Mutations in a nanobody against a Trifolium medium protein

The target was the reverse transcriptase zinc-binding domain-containing protein of Trifolium medium.

Target sequence: MCIMCGEEMETELHLFLYCEIAMLVWMEIFSWLQVPFGLPHNLFSIFNCLMGKGNRKVEKGMIMICSSVVWNIWRCRNSVLFENGRGAVAELIEAVKVSSWKWWLGNSSSSHCLFYEWQAEPRLCLLR

Starting nanobody, numbered sequentially along the chain: QVQLVESGGGLVQAGGSLRLSCAVSGRDSNRFLLGWFRQAPGKEREFVATISARYGGTLYADSVKGRFTISRDTAKNMVFLQMNSLKIEDTALYYCAVKLFGAGRYYFRPESYQYWGQGTQVTVSS

This is the structural model for those sequences.
């Protein structure tokens, strides 16, 4: 059984995509990126749908943010403690925003993006 | 515990726009997704769009992505579906629905949704 939602057998596809907790995180992150989110068939589809959606820097930033989602879901799954599903979703969303911001600062040249700017509208930081 | 009433359906020409509304009354603390489904004559009920009850994140069927926008007004307990660039194949009875957390595994399956409205007809003419 999936330790995150308790509803289905854990497969890679379920854990990262169709689990109710994972799905909510993806929905919120795509809304935060201002990219319409459709039903993915696999993780590759998520990354593919971001290709050609902006300049190379914006694409790299969005791919990095989506990689942060996968990373944080995996970290959460390996944790021994979960709150109810709604609490886990909020914590995951915050973790994605923080980790992706730190990764962006570390991988981009001179950045003027403060966390509150990233948290509010990351696309503006990516466009700089 | 939750009642849903759709409105805003009607007749519209292809390429036109229409805005559907769903009034949500009653309470269920386990509300998870608020969504729109549609059913054309002779076809199965199909997923259109959903919005998280708590977080506001959205998800769309591929056939409507980029043309339809789901939104909500939490103060008025309303969910909306803005439909732009309408096509003849968008003609259907549109249903508002609520999925509870843990009440089925797939957000795109009508069987996973606990509460339903009566539907509002959208007809797109050429």
């Amino acid at each position: 059984m999936c330790i995150m939602c308790g509803e289905e057998m854990e497969t890679e596809l379920h854990l990262f995509l169709y689990c109710e907790i994972a799905m909510l995180v993806w929905m919120e992150i795509f809304s935060w990126l201002q990219v319409p989110f459709g039903l993915p068939h696999n993780l590759f589809s998520i990354f593919n749908c971001l290709m050609g959606k902006g300049n190379r820097k914006v694409e790299k930033g969005m791919i990095m943010i989506c990689s942060s989602v996968v990373w944080n879901i995996w970290r959460c799954r390996n944790s021994v403690l979960f709150e109810n599903g709604r609490g886990a979703v909020a914590e995951l969303i915050e973790a994605v925003k923080v980790s992706s911001w730190k990764w962006w600062l570390g991988n981009s040249s001179s950045s003027h993006c403060l966390f509150y700017e990233w948290q509010a509208e990351p696309r503006l930081c990516l466009l700089r | 515990q939750v009642q849903l009433v759709e409105s805003g359906g009607g007749l519209v020409q292809a390429g036109g726009s229409l805005r559907l509304s769903c009034a949500v009354s009653g309470r269920d603390s386990n509300r998870f997704l608020l969504g729109w489904f549609r059913q054309a004559p002779g076809k199965e009920r199909e997923f259109v769009a959903t919005i998280s009850a708590r977080y506001g994140g959205t998800l769309y069927a591929d056939s409507v992505k980029g043309r339809f926008t789901i939104s909500r007004d939490t103060a008025k307990n309303m969910v909306f579906l803005q439909m732009n660039s309408l096509k003849i194949e968008d003609t259907a009875l549109y249903y508002c629905a609520v999925k509870l957390f843990g009440a089925g595994r797939y957000y795109f399956r009508p069987e996973s949704y606990q509460y339903w409205g009566q539907g509002t007809q959208v007809t797109v003419s050429s």

All structures and binding effects described here were predicted by computation, not measured experimentally.

Step 1. Gly57Pro and Thr58Pro altered the nanobody's CDR2, where the Gly57 backbone hydrogen-bonded to target Glu28 and Thr58 grazed target Met27, Ser31 and Phe37. Predicted affinity was far lower, and the complex could not be modelled reliably. Proline lacks an amide hydrogen and restricts the backbone, so the pair probably disrupted this loop.

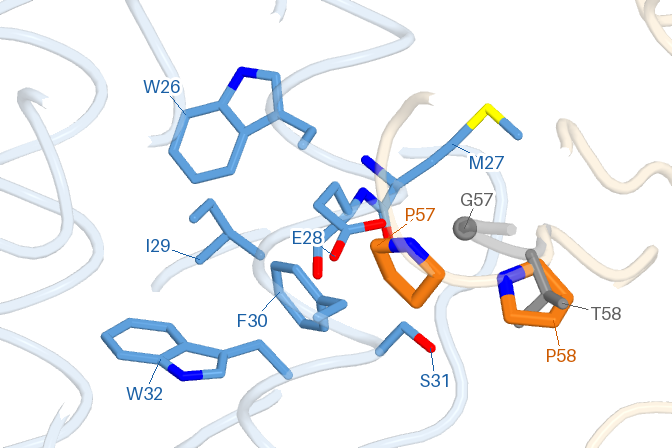
Gly57Pro and Thr58Pro overlaid on the earlier pose near target Met27, Glu28 and Ser31, with old side chains gray, new ones orange and target residues blue. Only one of the repeated predictions is pictured each time, with dashes for its possible hydrogen bonds; the text follows the consensus of the predictions, so the two can differ.

Step 2. Thr58Val was paired with Gly102Leu in CDR3, where the glycine backbone hydrogen-bonded to target Glu20. Computed binding went down. Val58 kept threonine's light contacts, whereas Leu102 lost the bond and only brushed target Glu7, making it the likelier cause.

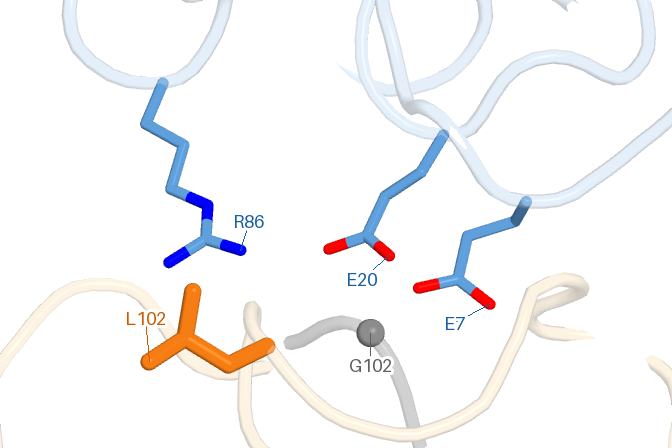
Gly102Leu with target Glu7, Glu20 and Arg86.

Step 3. Leu33Phe (CDR1) and Leu59Phe (CDR2) enlarged two leucines that lay against target Met27, with Leu59 also meeting target Phe37, Gly38 and Leu39. The predicted loss was large. No dependable binding geometry emerged, perhaps because rigid rings crowded this hydrophobic patch.

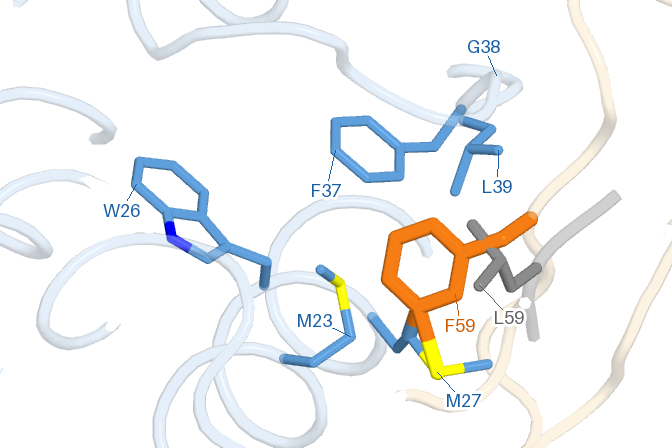
Leu59Phe with target Met23, Met27, Phe37 and Leu39.

Step 4. Tyr55Trp and Thr58Asn changed CDR2, where Tyr55 hydrogen-bonded to the target's Arg86 backbone and rested against its Val89, Ala90 and Ile93. The variant underperformed in silico. Trp55 reached target Glu28 and Arg86 but lost the bond and Ala90, suggesting a poorer fit, while Asn58 remained peripheral.

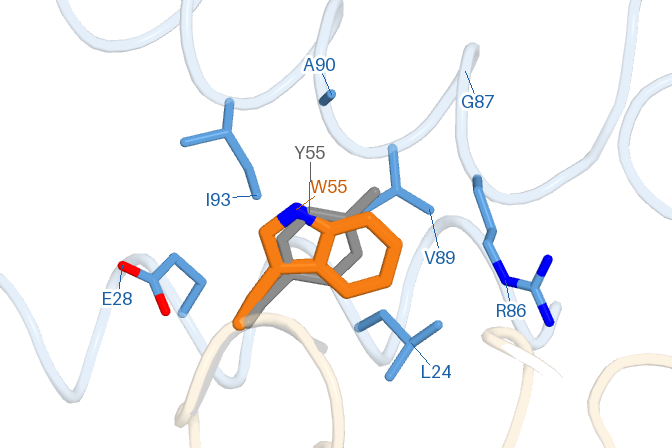
Tyr55Trp with target Glu28, Arg86, Val89, Ala90 and Ile93.

Step 5. Phe101Arg and Tyr106Val replaced CDR3 rings that contacted, respectively, target Ile21 and Gly85, and target Tyr18. Predicted affinity was essentially unchanged. Arg101 only skimmed target Glu20, Val106 had no lasting partner, and the nanobody's Tyr55 lost its hydrogen bond. These contacts appeared dispensable, unless the added positive charge compensated near the acidic surface.

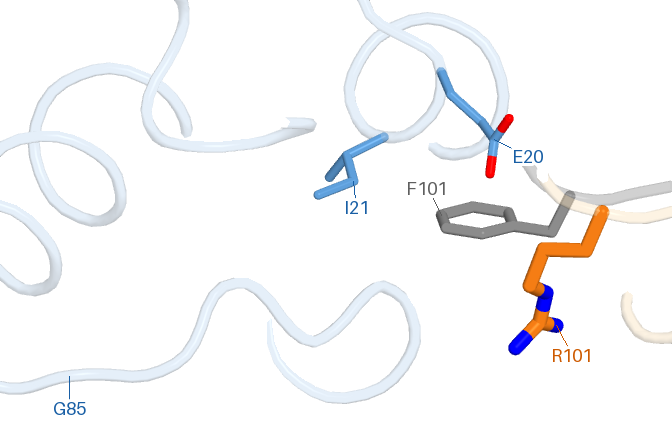
Phe101Arg with target Glu20, Ile21 and Gly85.

Step 6. Ser29Asp changed a CDR1 residue lightly touching target Arg86, and Tyr55Ile removed the ring beside target Val89, Ala90 and Ile93. A predicted loss followed. Asp29 made no stable contact, and Ile55 met target Leu24 and Glu28 instead. Leaving tyrosine's hydrophobic patch uncovered plausibly contributed.

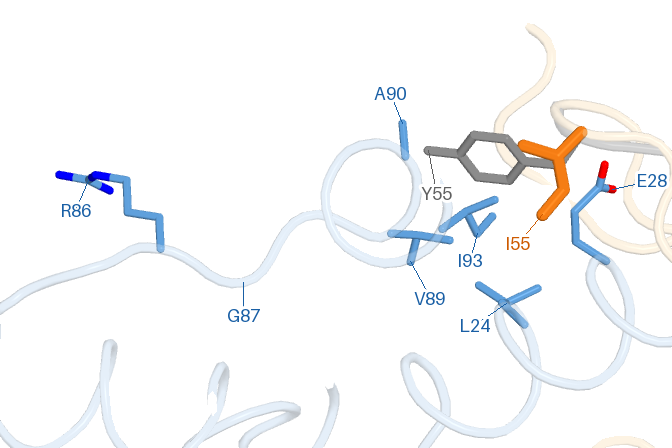
Tyr55Ile with target Leu24, Glu28, Val89 and Ile93.

Step 7. Arg54Ser removed a CDR2 charge close to the like-charged target Arg86, while Leu59Pro replaced the leucine spanning target Met27 and Phe37 to Leu39. Computed binding fell sharply. Ser54 had no steady partner, and Pro59 kept Met27 and Phe37 but lost Gly38 and Leu39. Proline's shorter reach and constrained backbone probably outweighed any relief of repulsion.

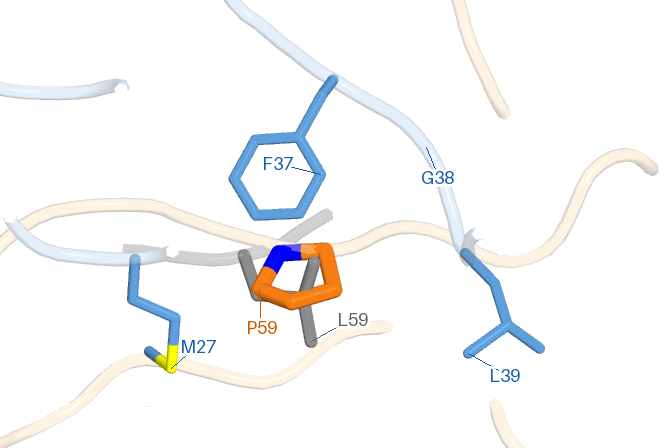
Leu59Pro with target Met27, Phe37, Gly38 and Leu39.

Step 8. Phe32Leu, Gly57Lys and Tyr106Phe involved all three CDRs. Phe32 had lain against target Glu20, Met23 and Leu24, Gly57 had bonded to target Glu28, and Tyr106 had met target Tyr18. The variant underperformed badly in silico, with no trustworthy placement. Losing glycine's compactness was a plausible cause, although it was not isolated.

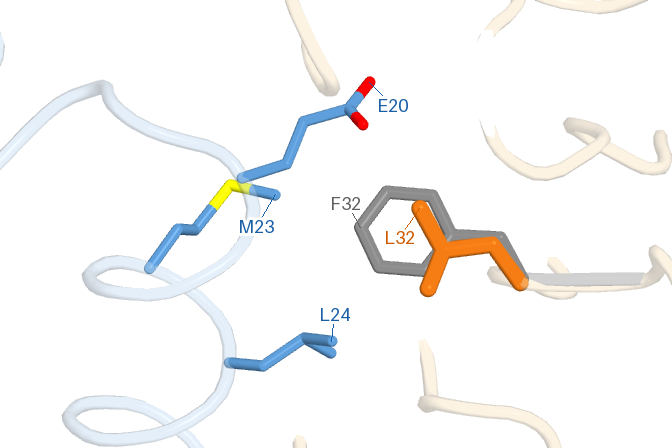
Phe32Leu overlaid on the earlier pose near target Glu20, Met23 and Leu24.

Step 9. Phe32Pro, Gly102Ser and Tyr107Trp altered two residues contacting target Glu20 and a CDR3 tyrosine resting on target Met23 and Leu39. Predicted affinity was lower. Ser102 still hydrogen-bonded to Glu20 and reached target Glu7, and Trp107 kept tyrosine's partners. Pro32, however, left the interface and may have distorted CDR1.

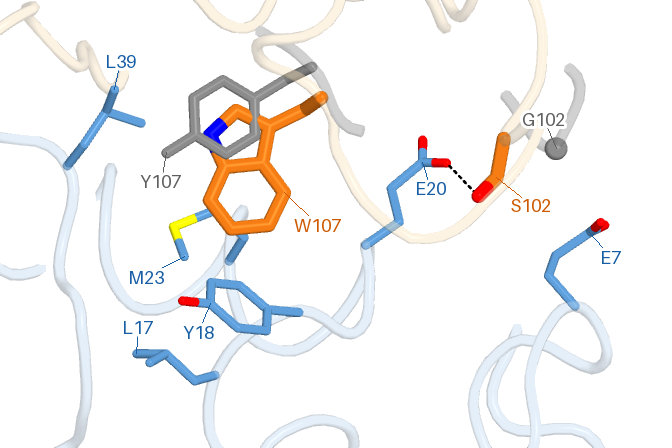
Tyr107Trp and Gly102Ser with target Glu7, Glu20, Met23 and Leu39.

Step 10. Arg31Tyr, Thr58Tyr and Tyr106Trp replaced a CDR1 arginine with no stable partner, the threonine skirting target Ser31, and the ring against target Tyr18. Computed binding dropped steeply. Tyr31 stayed unengaged, Tyr58 pressed against Ser31, and Trp106 retained Tyr18. The contacts did not explain the drop, though bulk at position 58 was a possible factor.

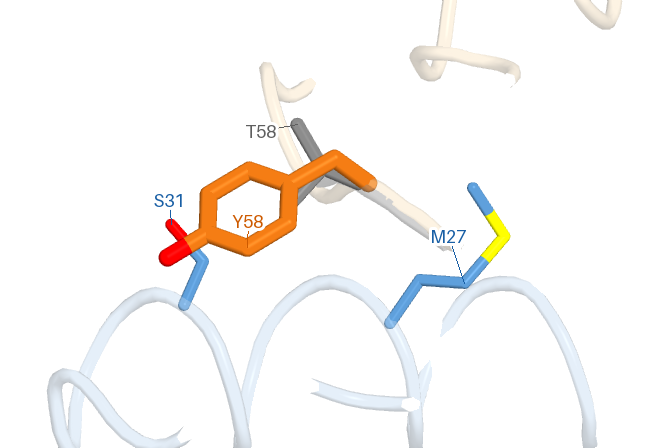
Thr58Tyr with target Met27 and Ser31.

Step 11. Asn30Gly changed a CDR1 residue grazing target Arg86, and Lys99Arg changed the CDR3 lysine salt-bridged to target Glu20. Predicted affinity held level, and the starting design remained the incumbent. Both interactions persisted, suggesting that either positive side chain suited position 99. The nanobody's Arg105 lost its salt bridge to target Glu8 without evident net cost.

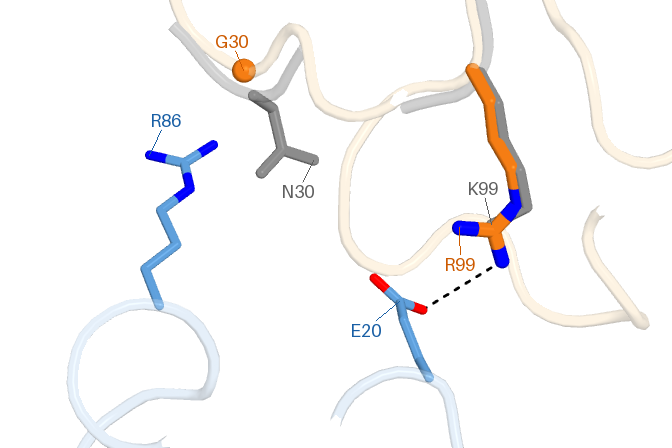
Lys99Arg and Asn30Gly with target Glu20 and Arg86.

Step 12. Arg31Asp reversed the charge of the unengaged CDR1 arginine, and Thr58Ala trimmed the threonine near target Met27, Ser31 and Phe37. The pair gave a predicted gain and became the incumbent. Asp31 had no steady partner, and Ala58 still brushed Met27 and Phe37. The nanobody's Phe101 replaced Phe32 against target Leu24, and its Arg54 no longer sat near target Arg86. Reduced repulsion or a better-seated CDR2 could have helped, but neither mutation was tested alone.

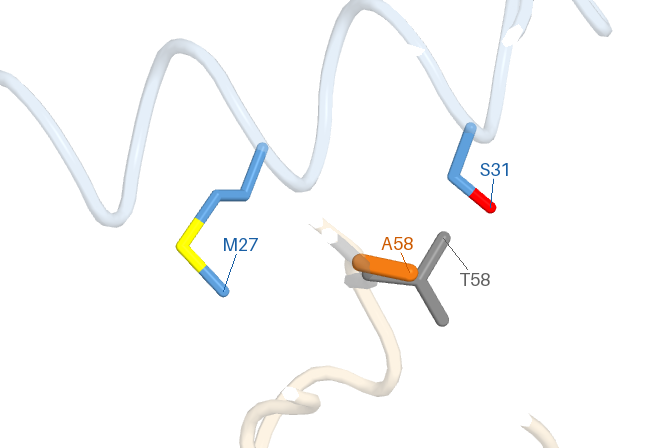
Thr58Ala with target Met27 and Ser31.

Step 13. Leu33Phe, Gly56Leu and Gly104Phe enlarged a residue in each CDR. Leu33 had lightly touched target Leu24 and Met27, Gly56 target Glu28 and Ser31, and Gly104 target Glu7. The variant underperformed the incumbent in silico. Phe33 and Phe104 made firmer contacts while Leu56 stayed marginal, but the nanobody's Gly57 lost its bond to Glu28 and Tyr55 left target Ala90. The added bulk may have displaced CDR2.

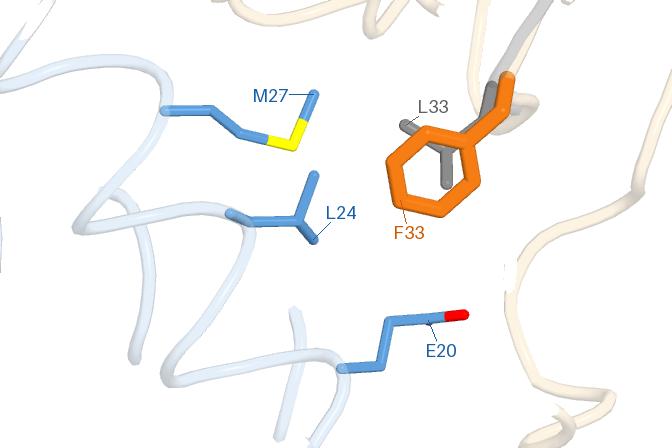
Leu33Phe with target Glu20, Leu24 and Met27.

Step 14. Leu59Ile, Leu100Lys and Gly102Asp changed the leucine against target Met23, Met27, Phe37 and Leu39, a CDR3 leucine grazing target Glu20, and the glycine bonded to that glutamate. Predicted affinity was much lower. Ile59 kept leucine's partners and Lys100 disengaged, while Asp102 lost the bond and the nanobody's Arg105 lost target Glu8. Repulsion between Asp102 and Glu20 was a likely contributor.

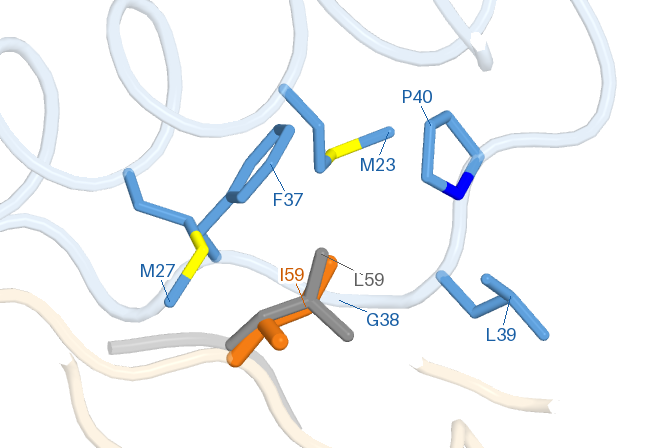
Leu59Ile with target Met23, Met27, Phe37 and Leu39.

Step 15. Ala53Trp changed a CDR2 residue without a stable partner, while Phe101Pro and Tyr107Val removed rings contacting, respectively, target Glu20 and Leu24, and target Met23 and Leu39. Computed binding went up, and all three mutations were carried forward. Trp53 stayed unengaged, Pro101 only brushed Glu20, Val107 kept Met23, and the nanobody's Tyr106 gained target Glu8. Contacts alone did not account for the gain, though proline may have stiffened CDR3 favorably.

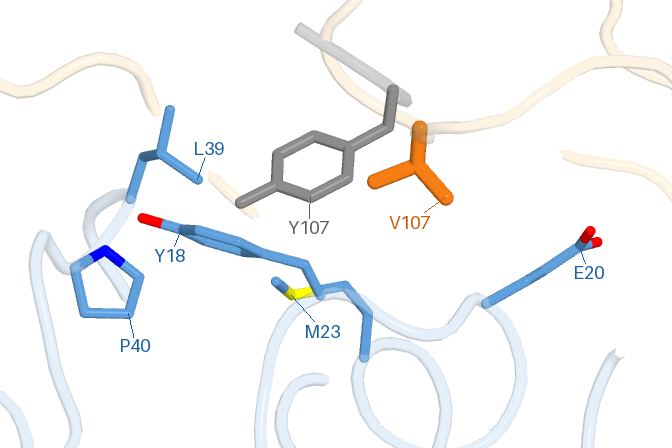
Tyr107Val with target Tyr18, Met23 and Leu39.

Step 16. Gly57Ile and Arg105Pro replaced the glycine bonded to target Glu28 and the CDR3 arginine salt-bridged to target Glu8. A large predicted loss resulted, and no credible complex was obtained. The same had happened with every Gly57 substitution, suggesting little tolerance for a side chain there, although Pro105 could also have deformed CDR3.

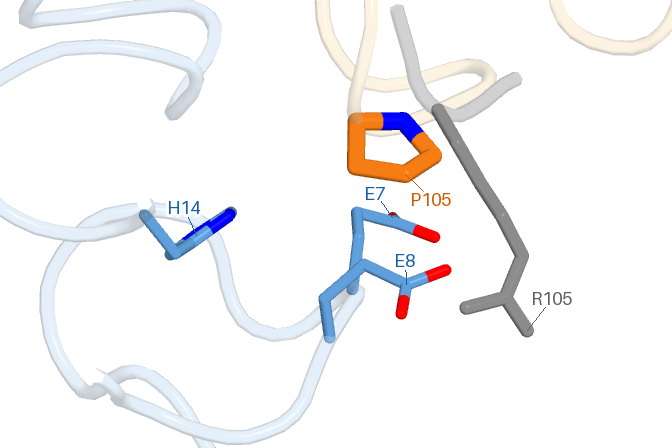
Arg105Pro with target Glu7, Glu8 and His14.

The best design came from step 15 and carried Arg31Asp, Ala53Trp, Thr58Ala, Phe101Pro and Tyr107Val. Its predicted affinity was far higher than the starting design's, and its interface was confidently modelled.

Final sequence: QVQLVESGGGLVQAGGSLRLSCAVSGRDSNDFLLGWFRQAPGKEREFVATISWRYGGALYADSVKGRFTISRDTAKNMVFLQMNSLKIEDTALYYCAVKLPGAGRYVFRPESYQYWGQGTQVTVSS

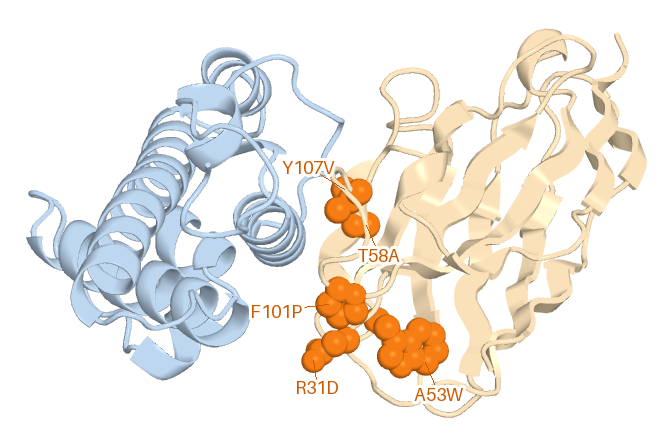
The final complex, with the target pale blue, the nanobody pale orange and side chains differing from the start as orange spheres.

Although mutations were always tested in combination, the predictions favored a consistent arrangement. The target's hydrophobic Met23, Met27, Phe37 and Leu39 suited leucine at nanobody position 59, and its Val89, Ala90 and Ile93 suited tyrosine at 55. Nanobody Leu33, Val107, Tyr106 and Phe108 extended this coverage around target Leu24, Met23 and Tyr18, while framework Tyr60 made backbone hydrogen bonds to target Phe37 and Leu39. The target's glutamates were best served by glycines at 57 and 102, bonding through their backbones to Glu28 and Glu20, and by a positive residue at 99 for Glu20. The nanobody's Arg105 paired with target Glu8 but seemed less essential.

The predictions also favored a small residue at 58 and did not require rings at 101 or 107. They argued against replacing Gly57 or Gly102, adding negative charge beside target Glu20, placing proline at 57 to 59, or enlarging residues simply to gain contacts.